User: The target is a tail assembly chaperone from an unclassified Caudoviricetes phage: MTMNKTTGQFETADGTVHEGIRIMLQDKLQLERTARIKKWDVQESPFTTTAFLVWHAAKREKITELSFEEFSDQIIDATMDTEGDDSDLAQS
The starting binder is a nanobody, numbered sequentially: QVQLQESGGGLVQPGGSLRLSCAASGSISSLNTMGWYRQAPGKQREPVAISLANGGTQYAEPVKGRFTISRDNAQNKVYLQMNSLKPEDTAVYYCWLLDWGGFSQSWGQGTQVTVSS
How does it sit?

Advisor: The structures and outcomes here are all model predictions, not experimental results. The binder's CDR2 lies along target E44, P46 and F47. In CDR3, W100 covers target V42, Q43, P46 and T49, while F103 rests against target K28, L31, T49 and L53. Binder Q105 and W107 hydrogen-bond to the backbone of a target strand, at T82 and M80.

User: Round one is N54R. Binder N54 hydrogen-bonds to target E44 and packs against it. How would you describe the impact?

Advisor: Positive, by prediction. Arginine forms salt bridges with target D41 and E44, and its backbone hydrogen-bonds to E44. A long, positive side chain probably suits this acidic loop. The baseline now includes R54.

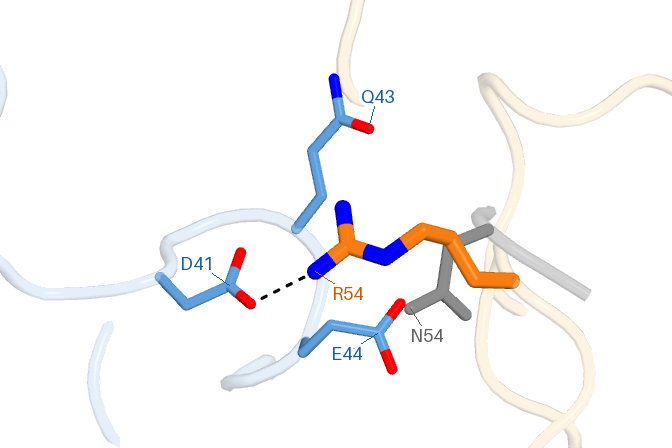
N54R near target D41, Q43 and E44, with the old side chain gray, the new one orange and target residues blue. In every panel, a dashed line is a polar contact in that particular model; the text goes by what most predictions agree on, which may be fewer bonds.

User: Binder Q105 hydrogen-bonds to target T50, touches M80 and bonds through its backbone to T82. Say we make Q105M: gain, loss or no real change?

Advisor: A predicted gain, so it stays. The T50 bond goes, the M80 and T82 contacts remain, and binder Y37 gains a hydrogen bond to target D77. A nonpolar side chain may be the better neighbor for M80.

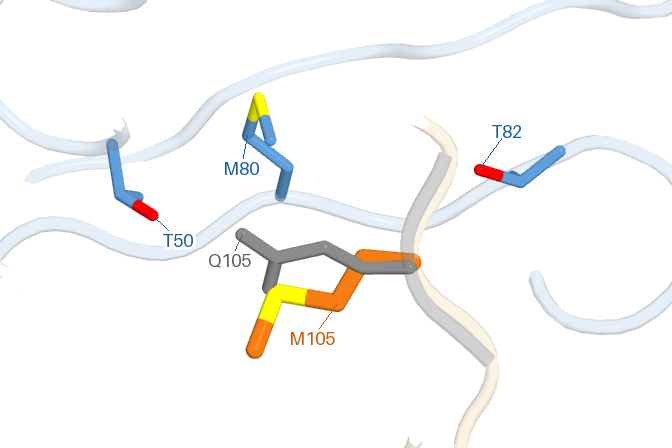
Q105M with target T50, M80 and T82.

User: Binder L52 packs against target E44 and P46. Does L52M undermine the baseline?

Advisor: No, it keeps pace in the predictions, and leucine stays. Methionine, similarly sized and nonpolar, touches the same residues, though binder R54 loses its backbone bond to E44.

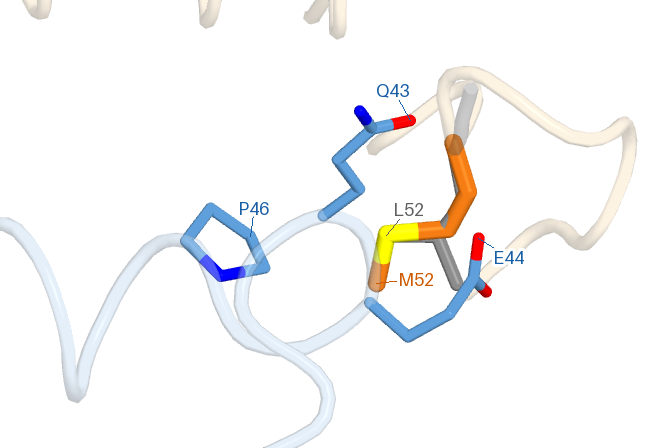
L52M with target Q43, E44 and P46.

User: Binder A53 only grazes target Q43 and E44. Is A53P likely to gain or lose affinity?

Advisor: It is expected to lose affinity and is set aside. Proline packs against Q43, but binder R54 loses its salt bridge to E44. The rigid ring may shift the loop unfavorably in this baseline.

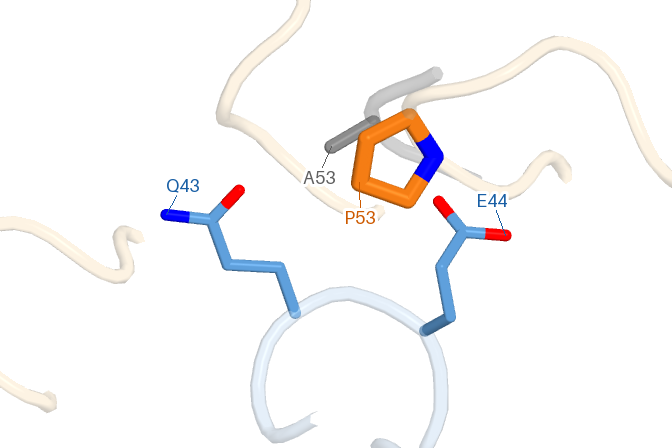
A53P with target Q43 and E44.

User: Binder S104 rests on target T82. Does S104Y reduce the hold?

Advisor: Yes, the modelled hold is reduced, so serine remains. Tyrosine still touches only T82, and binder F103 loses target L53. The added bulk may nudge its neighbor out of place.

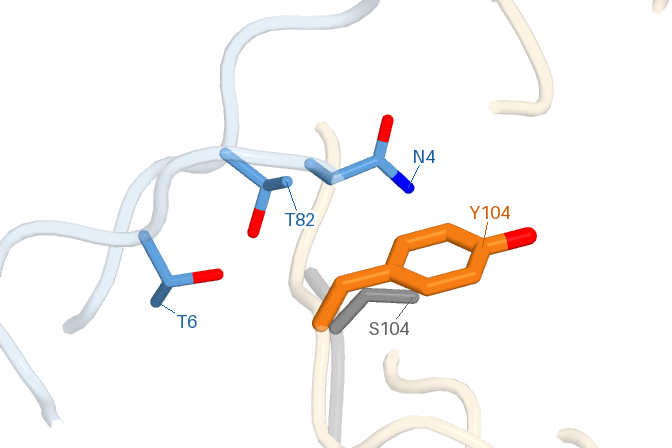
S104Y with target N4, T6 and T82.

User: Binder L31 brushes target Q43, L52 packs on E44 and P46, and G102's backbone bonds to K28. What is the impact of L31Y, L52W and G102S together?

Advisor: Strongly negative, by prediction, and all are dropped. The binder gets no reliable placement, so there are no contacts to read, and no single substitution can be blamed.

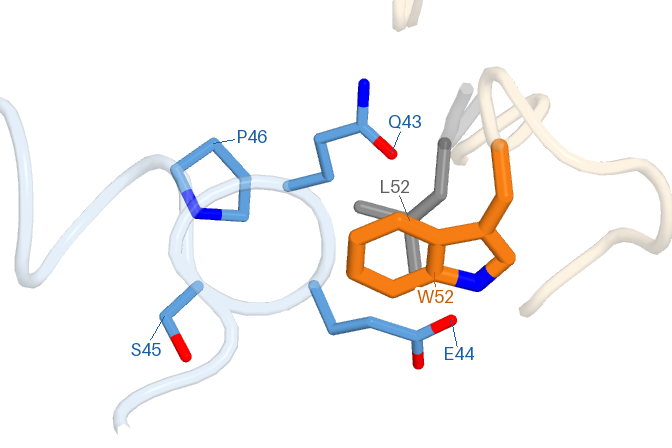
L52W with target Q43, E44, S45 and P46.

User: Binder R54 makes salt bridges to target D41 and E44. Say we make R54G: gain, loss or no change?

Advisor: A predicted loss, so arginine stays. Glycine keeps only the backbone bond to E44, which supports the idea that the charged side chain matters.

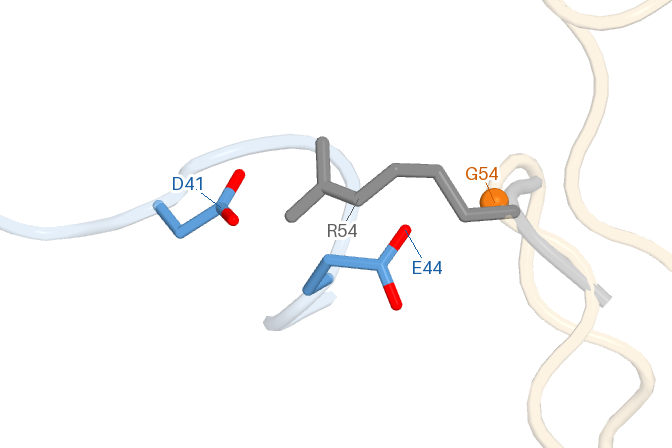
R54G with target D41 and E44.

User: Back to binder L52, against target E44 and P46. Does L52Q undermine the baseline?

Advisor: Yes, severely in the predictions, and it is discarded. The model cannot settle on a pose. Since similarly sized methionine is tolerated, a polar amide probably suits the nonpolar ring of P46 poorly.

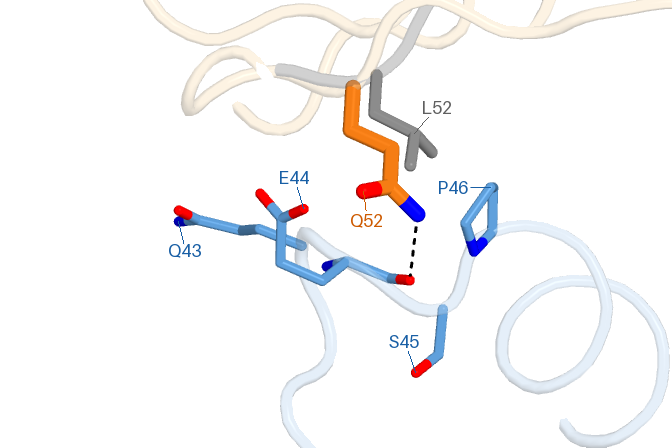
L52Q with target Q43, E44, S45 and P46.

User: Binder G102 bonds to target K28 through its backbone. Is G102D likely to gain or lose affinity?

Advisor: It is expected to gain, and joins the baseline. Aspartate keeps that bond and adds nothing, so the contacts don't explain the result. Attraction to the lysine is conceivable, but no salt bridge appears.

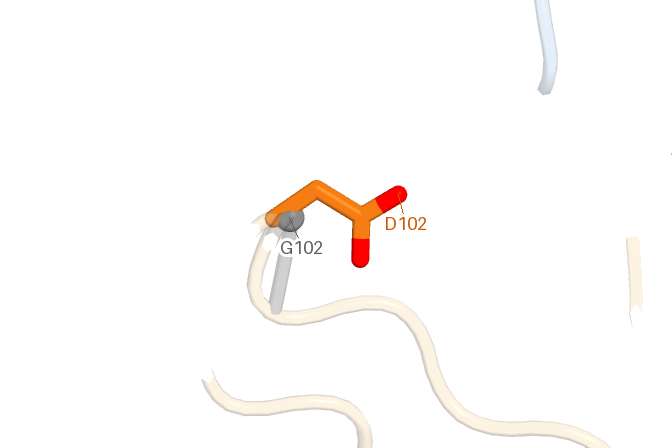
Close-up of G102D, with no target residue near enough to be drawn.

User: Binder W100 covers target V42, Q43, P46 and T49. Does W100Y reduce the hold?

Advisor: No, the computed hold becomes firmer, and tyrosine is carried forward. It touches only V42 and Q43, while binder F103 now reaches V42 too. The smaller ring may let the two aromatics fit together better.

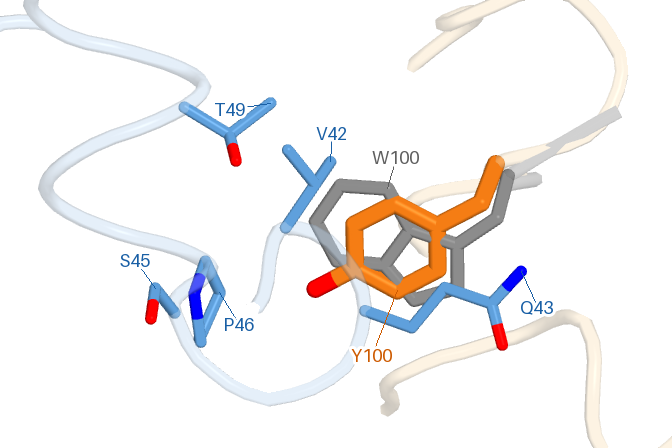
W100Y with target V42, Q43, P46 and T49.

User: Binder A53 skims target Q43 and E44, while G56 and Q58 make no lasting contact. How would you describe A53P, G56K and Q58E combined?

Advisor: Very negative, most likely, and the predicted loss leaves the baseline unchanged. Proline packs on Q43 and E44, lysine forms a salt bridge to E44, and glutamate finds no steady partner. Binder R54 loses its backbone bond to E44, and Q1 loses target E83 and G84. This round cannot apportion the blame.

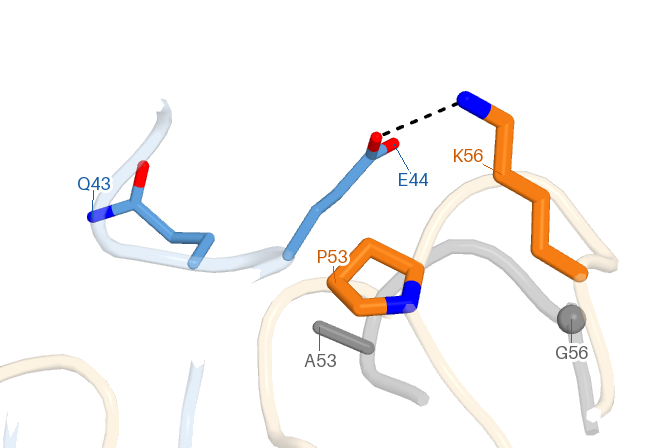
A53P and G56K with target Q43 and E44.

User: Say we make G56K alone, where the binder's glycine has no stable contact. Gain, loss or no change?

Advisor: A predicted loss, so glycine stays. Lysine again pairs with target E44, and binder Y100, F103 and M105 pick up contacts. However, binder R54 loses its backbone bond to E44, Y37 loses target D77, and F103 loses V42. Lysine may compete with arginine for E44, or the loop may need glycine's flexibility.

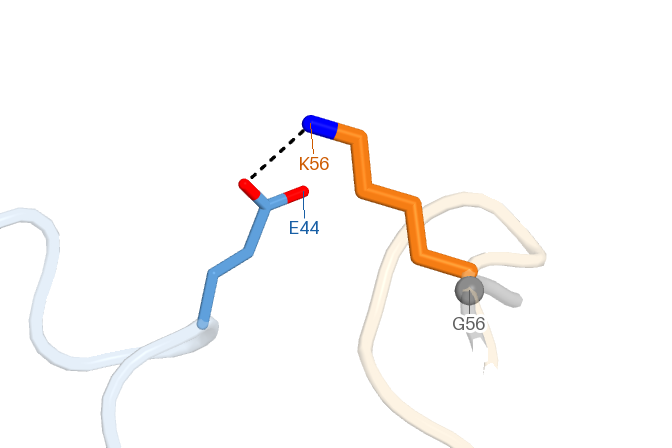
G56K with target E44.

User: Binder L52 touches target E44 and P46, L98 touches P46, and S104 touches T82. Do L52F, L98Y and S104G together undermine the baseline?

Advisor: Yes, heavily by prediction, and none is kept. Phenylalanine retains leucine's partners, tyrosine adds target T49, and glycine hardly reaches T82. Binder F103 gains target E32, but T33 loses P46. Two new rings may crowd P46, though no substitution is isolated.

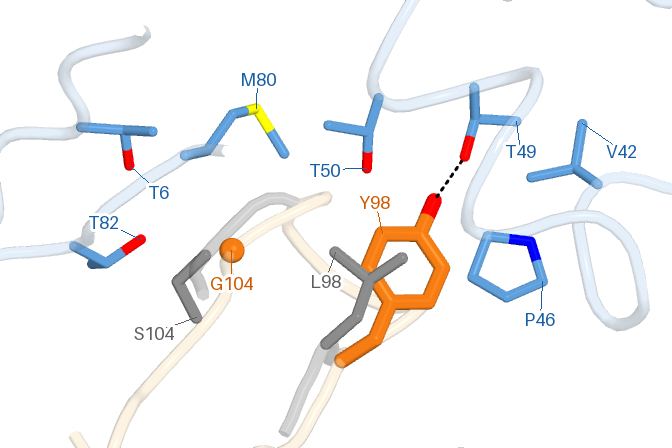
L98Y and S104G with target P46, T49 and T82.

User: Binder I50 packs against target F47. Is I50V likely to gain or lose affinity?

Advisor: Likely neither; predicted affinity holds, and the baseline keeps isoleucine. Valine still reaches F47, so the shorter branched chain seems sufficient. Elsewhere, binder Q1 loses target E83.

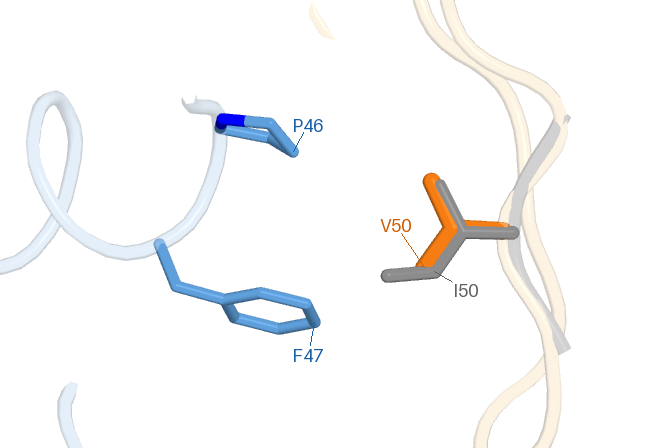
I50V with target P46 and F47.

User: Binder R54 pairs with target D41 and E44, Y100 touches V42 and Q43, and F103 contacts K28, L31, V42, T49 and L53. Do R54H, Y100R and F103M together reduce the hold?

Advisor: Yes, the modelled hold is greatly reduced, and the set is dropped. No trustworthy arrangement emerges. Removing the arginine and both aromatic rings at these sites may be too much, but their separate effects are unknown.

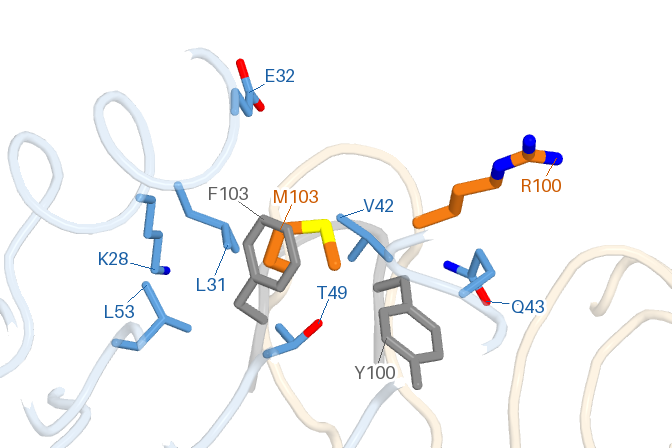
F103M and Y100R with target K28, L31, V42, Q43, T49 and L53.

User: Binder I50 sits on target F47, L52 on E44 and P46, and A53 just reaches Q43 and E44. What is the impact of combining I50V, L52M and A53P?

Advisor: Positive, by prediction, and all three enter the baseline. Valine and methionine keep the old contacts, proline packs on Q43, and binder L31 settles against Q43 too, while Q1 loses target T82 and E83. Singly, two were neutral and proline was unfavorable, so these neighbors may accommodate one another, although the baseline has also changed since proline's solo round.

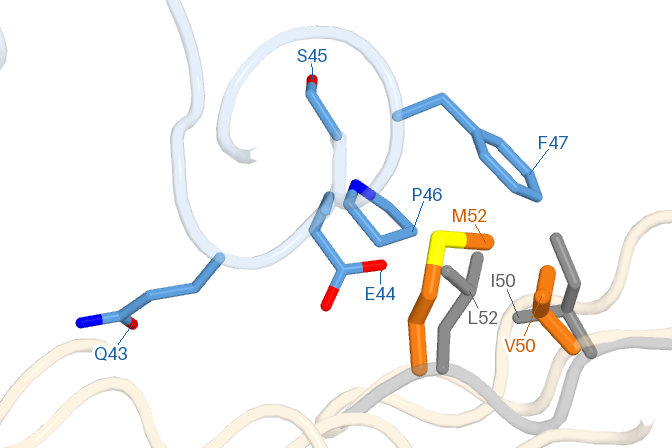
L52M and I50V with target E44, P46 and F47.

User: Binder L98 packs against target P46. Say we make L98W: gain, loss or no change?

Advisor: A large predicted loss, so leucine remains. The complex has no dependable pose. Tryptophan is probably too bulky here, which would also fit the poor result of the combination containing L98Y.

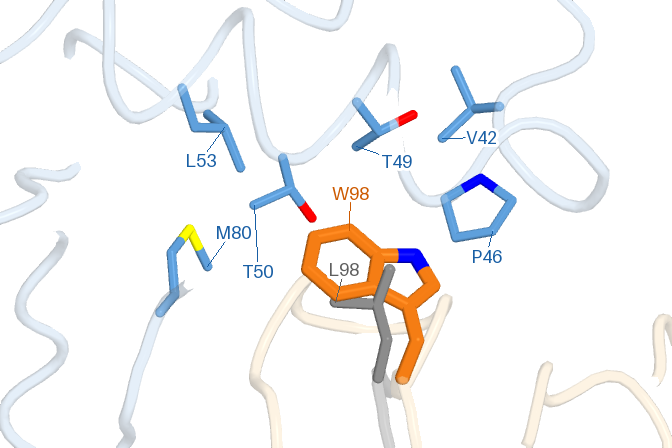
L98W with target V42, P46, T49 and M80.

User: Which design is best overall?

Advisor: The one carrying I50V, L52M, A53P, N54R, W100Y, G102D and Q105M. It is predicted to be far better than the start, with a confidently modelled interface.
Its sequence is: QVQLQESGGGLVQPGGSLRLSCAASGSISSLNTMGWYRQAPGKQREPVAVSMPRGGTQYAEPVKGRFTISRDNAQNKVYLQMNSLKPEDTAVYYCWLLDYGDFSMSWGQGTQVTVSS

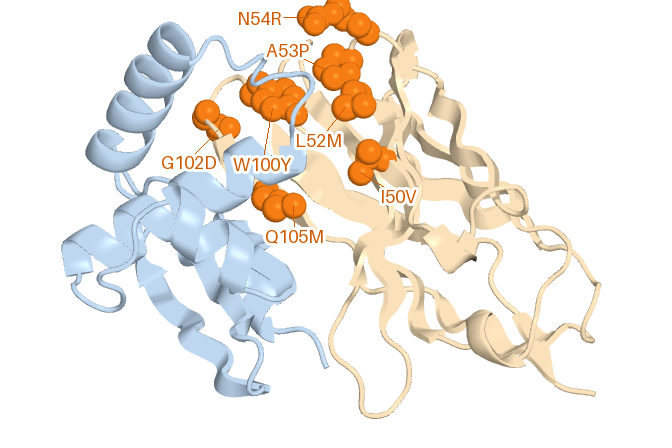
The final complex, with the target pale blue, the binder pale orange and side chains that differ from the start as orange spheres.

User: What does this target want from a binder?

Advisor: The predictions favor moderately sized nonpolar side chains around target P46 and F47: leucine at binder 98, leucine or methionine at 52, and isoleucine or valine at 50. The target's acidic loop favors arginine at binder 54, which in the final design keeps its salt bridge to D41, though not to E44.

In CDR3, tyrosine is preferred to tryptophan at 100, beside F103, which spans the target's helical surface and V42. Aspartate is favored at binder 102, for unclear reasons. Along the target strand, M105 and W107 supply packing and backbone hydrogen bonds, with Y37 bonding to target D77.

The predictions disfavor glutamine at binder 52, glycine at 54, lysine at 56, tryptophan at 98 and tyrosine at 104. Proline at 53 is favored only in the combination with V50 and M52, so neighboring substitutions are best judged together.